# A helical minibinder against an archaeal acylphosphatase

The target is an acylphosphatase from Archaea, and the binder is a 69-residue minibinder. Every structure and binding outcome here is computed, and none is measured at the bench.

Target sequence: MHQFRILVTGNVQGVSYRRFAKTWADNIGIKGWCRNLDDGRVEIVAEGSKENIDRFGEKLKEGPLLSKVSDVNIKHEPKTSQFSSFVIKGRDI

Starting design: SQQEFNQPLSWARGESEEELAAVLKTAEREIRKAKAAGDAVMEGAHRILHTAYEIGMREEQRKRAARQQ

In the starting design, W11 on binder helix 1 lies against target R19, F20 and T23, and the backbone of binder G14 hydrogen-bonds to target R19 and R91. Binder E15, in the following loop, forms a salt bridge with target R19, and binder E19, on helix 2, forms one with target R18.

Further along helix 2, binder V23 rests on target G14 and V15, and binder T26 and E30 meet target L66. On helix 3, binder H46 and L49 cover target L65 and L66 respectively, while Y53 hydrogen-bonds to target S16.

Each candidate is made from the template, meaning the best design so far, and compared with it. All edits are to the binder.

## The leucine patch and helix 1

As a result of E30N and L49V, predicted affinity decreases sharply. Both original side chains touch target L66, and the candidate has no reliable pose. Shortening both may leave that leucine poorly covered, though their effects cannot be separated.

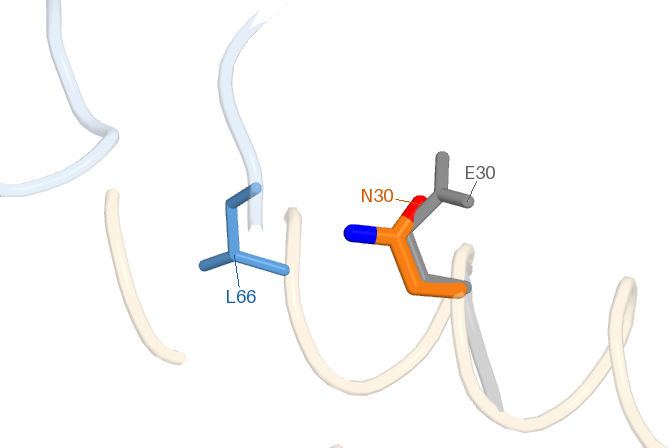
E30N near target L66, overlaid on the earlier pose, with the old side chain gray, the new one orange and target residues blue. Dashes in these pictures mark polar contacts in a single prediction; a bond that most other predictions lack is treated as absent in the text.

Predicted binding after G14Y is far worse than that of the template. The backbone bonds to target R19 and R91 place this glycine close to the target, and with tyrosine no dependable pose emerges. There may be too little room for an aromatic ring.

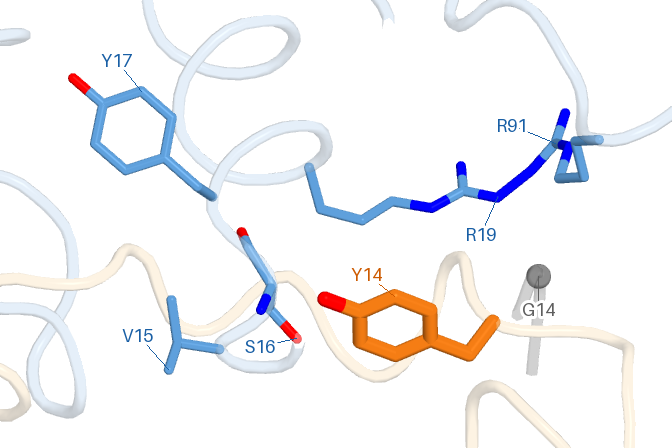
G14Y overlaid on the earlier pose, among target V15, S16, Y17, R19 and R91.

If Q7W and E30W are made, binding is likely to be poorer. Binder Q7, on helix 1, only grazes target T23, while E30 lies against target L66. Two large rings could be hard to accommodate, but the uncertain pose leaves the cause open.

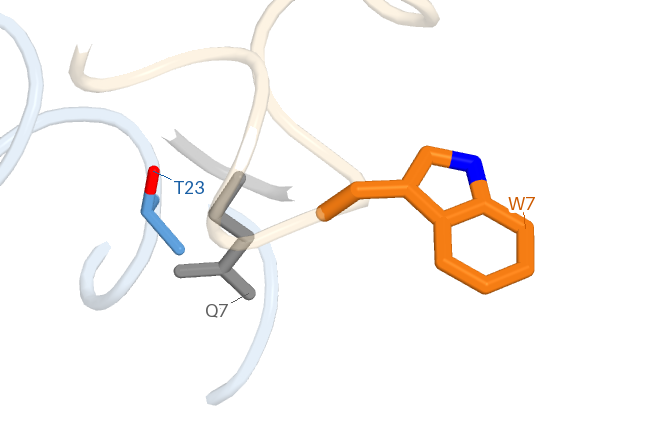
Q7W beside target T23.

## Around the target's Q13–R19 stretch

The candidate with V23Q and Y53L has lower predicted affinity than the template. It puts a polar group where valine meets target G14 and V15, and removes the hydroxyl available to bond with target S16. Either change could contribute, and the placement of the binder becomes uncertain.

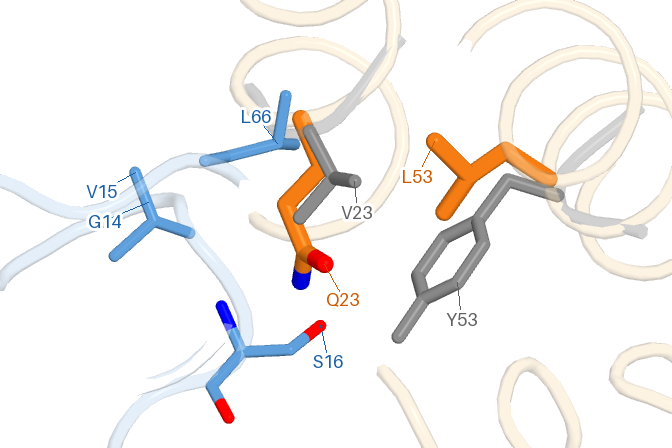
V23Q and Y53L overlaid on the earlier pose, with target G14, V15, S16 and L66.

With E15A and A45L, predicted affinity falls steeply. Alanine cannot reproduce the glutamate's salt bridge to target R19, and leucine adds bulk on helix 3 where A45 just reaches target L65. The lost charge is a plausible cause, but there is no trustworthy pose to check.

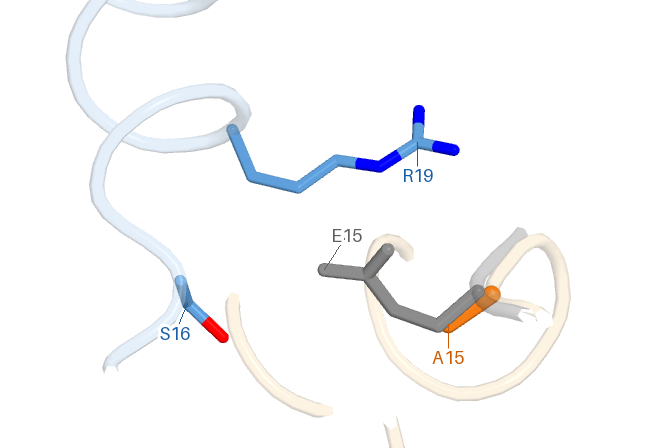
E15A overlaid on the earlier pose, near target S16 and R19.

Binding after G14Q and E19Q is predicted to be much worse than the template's. One edit adds a side chain close to target R19, and the other neutralizes the acid paired with target R18. The candidate has no settled pose, and either edit could be responsible.

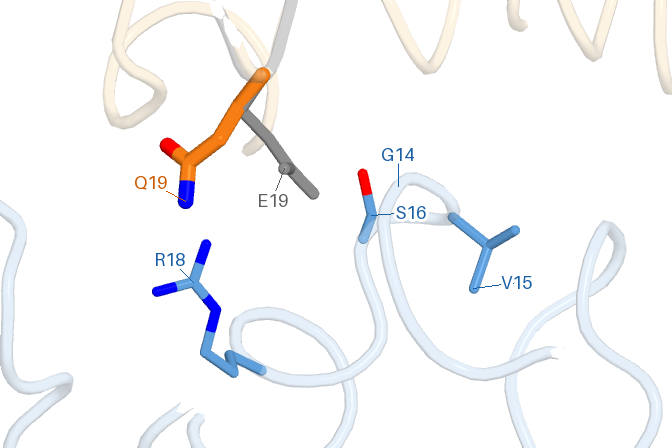
E19Q overlaid on the earlier pose, with target G14, V15, S16 and R18.

If S16T and E19D are made, binding is likely to be better. Binder position 16, in the loop, has no consistent target contact before or after, and aspartate keeps the salt bridge to target R18. The shorter acid may hold that pairing with less flexibility, though neither edit is tested alone. Both enter the template.

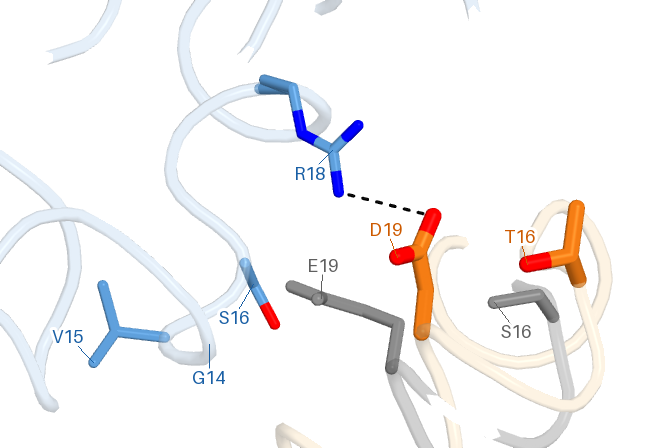
E19D and S16T, with target G14, V15, S16 and R18.

## The loop after binder helix 1

Variant E15N has greatly decreased predicted affinity relative to the template. Glutamate lies along target R19 and pairs with its charge, whereas the shorter, neutral asparagine yields no reliable pose. This single edit suggests that the acid's charge, reach or both matter here.

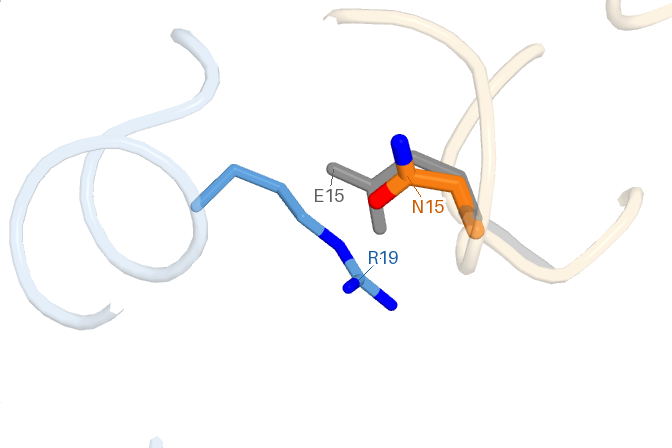
E15N overlaid on the earlier pose, beside target R19.

As a result of G14Q and E15W, computed affinity drops heavily. Both positions contact target R19 in the template, and the candidate cannot be placed with confidence. Added bulk and a missing salt bridge are both possible reasons.

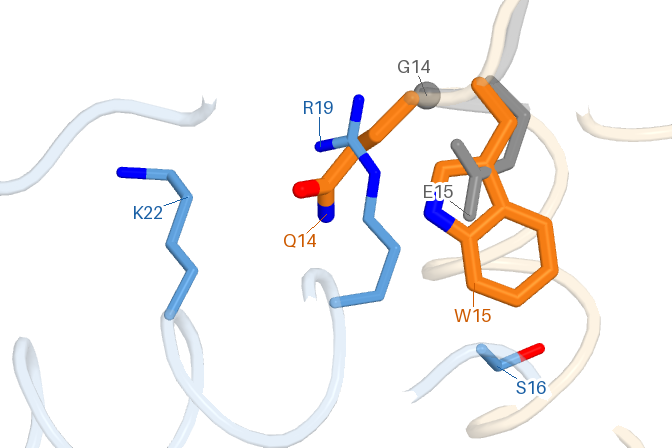
E15W and G14Q overlaid on the earlier pose, with target S16, R19 and K22.

## Helices 2 and 3

Predicted binding after A45K is far better than that of the template. Lysine, like the alanine before it, only brushes target L65, so the contacts do not explain the gain. A45K is carried forward.

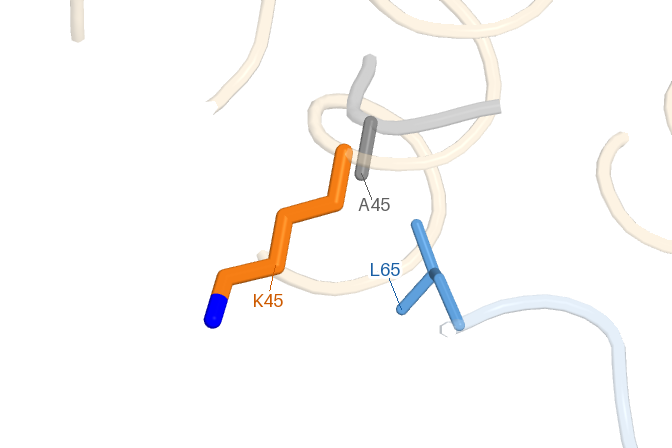
A45K beside target L65.

If A22G is made, binding is likely to be weaker. Both residues make only glancing contact with target G14. Glycine generally destabilizes helices, so the cost may lie in a less steady helix 2.

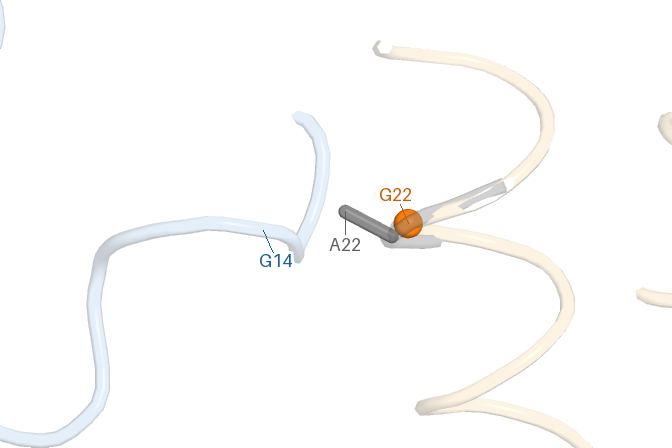
A22G beside target G14.

The candidate with P8Y and T26K shows increased predicted affinity over the template. On helix 1, proline has no consistent target contact, while tyrosine lightly touches target L65. In the template, binder T26 hydrogen-bonds to the backbone of target G14. Lysine bonds to the backbone of target Q13 instead, keeps the contact with L66 and adds one with V15, which suits a long nonpolar stem ending in a hydrogen-bond donor.

Elsewhere, binder E15 gains a hydrogen bond to target S16, while binder W11 loses touch with target S16 and binder A27 with target L66. The credit cannot be divided between the edits, and both join the template.

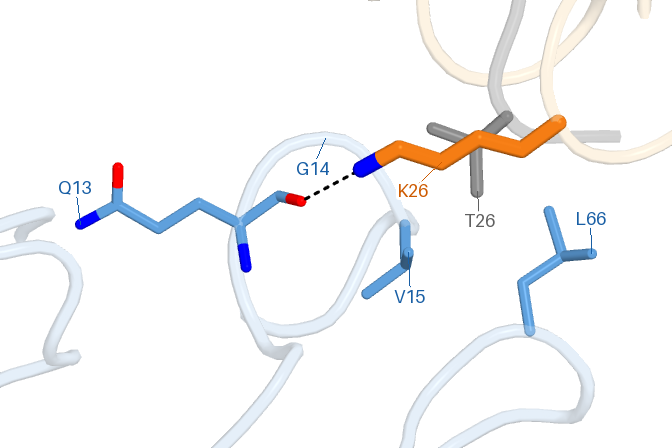
T26K with target Q13, G14, V15 and L66.

## Facing target R19 and R91

With W11R and E15P, predicted affinity decreases greatly. In the template, W11 covers target R19, F20 and P64 and hydrogen-bonds to target T23, while E15 now bonds to target S16 and pairs with R91. No credible pose remains. Losing both ring and acid, while bringing positive charge toward target arginines, probably accounts for this.

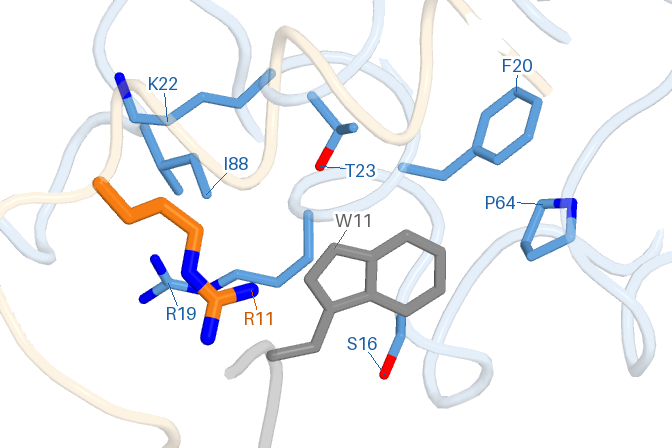
W11R overlaid on the earlier pose, among target S16, R19, F20, K22, T23, P64 and I88.

Predicted binding after G14V and T16D is on par with that of the template. Valine keeps the backbone bond to target R19 and also rests against it. Aspartate turns a faint contact with target R91 into a salt bridge. Binder E15 gains packing and a salt bridge with target R19 but loses its bond to target S16, and binder W11 regains contact with that serine. The extra contacts bring no clear net gain, so the template is unchanged.

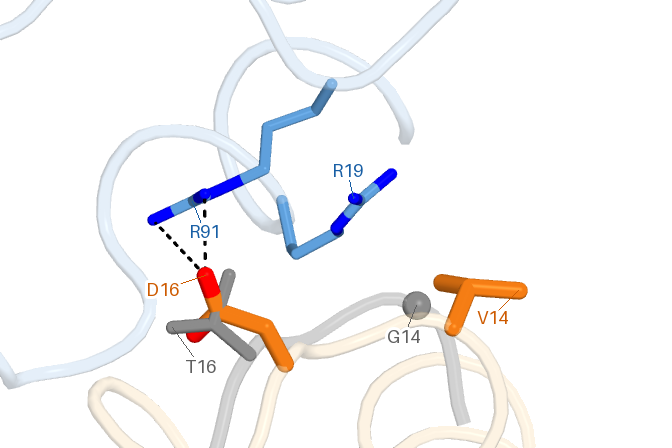
G14V and T16D with target R19 and R91.

If E15T and A22N are made, binding is likely to be much poorer. Threonine loses the glutamate's links to target S16 and R91, and asparagine loses the alanine's light touch on target G14. Binder V23 also leaves target V15, although binder L49 picks up target L65. The missing acid is the likelier cause, given the result for E15N alone.

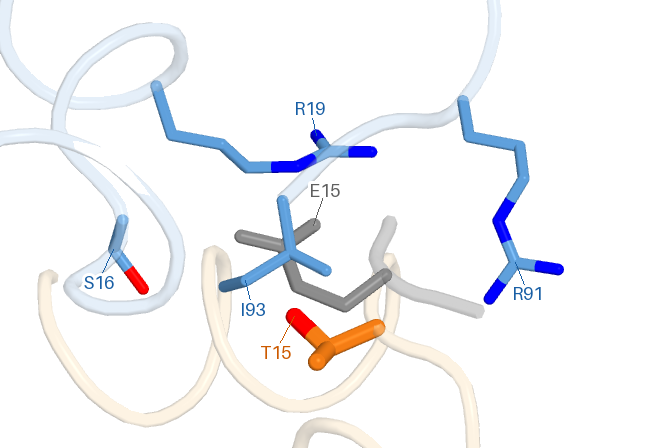
E15T with target S16, R19, R91 and I93.

Variant Q7D with G14E has decreased predicted affinity relative to the template. Aspartate gives up the slight contact with target T23. Glutamate retains the backbone bond to target R19 and lies against it, but forms no salt bridge. These contacts do not clearly explain the decline.

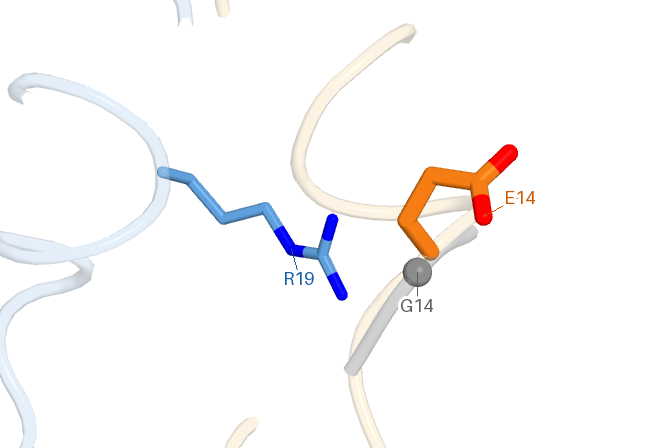
G14E beside target R19.

## What this target wants from a binder

The best design carries P8Y, S16T, E19D, T26K and A45K. It has a confidently modelled interface and is predicted to bind far better than the starting design.

Best design: SQQEFNQYLSWARGETEEDLAAVLKKAEREIRKAKAAGDAVMEGKHRILHTAYEIGMREEQRKRAARQQ

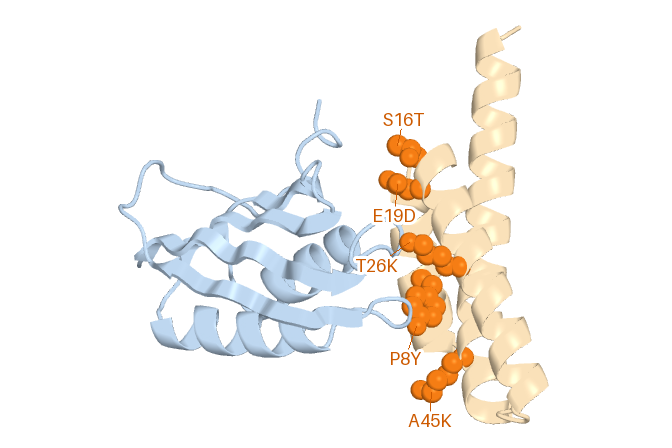
The whole final complex, with the target pale blue, the binder pale orange and the side chains that differ from the start as orange spheres.

The predictions favor acids facing the target's arginines. In the best design, binder E15 engages target S16 and R91, and binder D19 pairs with target R18 and R91. Every candidate that replaces E15 fares far worse. Glycine is the safest choice at binder position 14: valine is tolerated alongside T16D, but candidates with longer or bulkier side chains there all lose ground.

The favored design also keeps nonpolar surfaces covered, with binder W11 over target R19, F20 and P64, binder V23 on target V15, and binder H46 and L49 on target L65 and L66. Binder Y53 supplies a hydrogen bond to target S16. Support for these residues comes from contacts and, for some, paired edits. Lysine suits binder position 26, where it combines packing with a bond to the target backbone, and position 45, for reasons the contacts leave unexplained.

The predictions argue against removing the acid at binder position 15, crowding position 14, putting glycine at position 22, or trimming both positions 30 and 49 around target L66.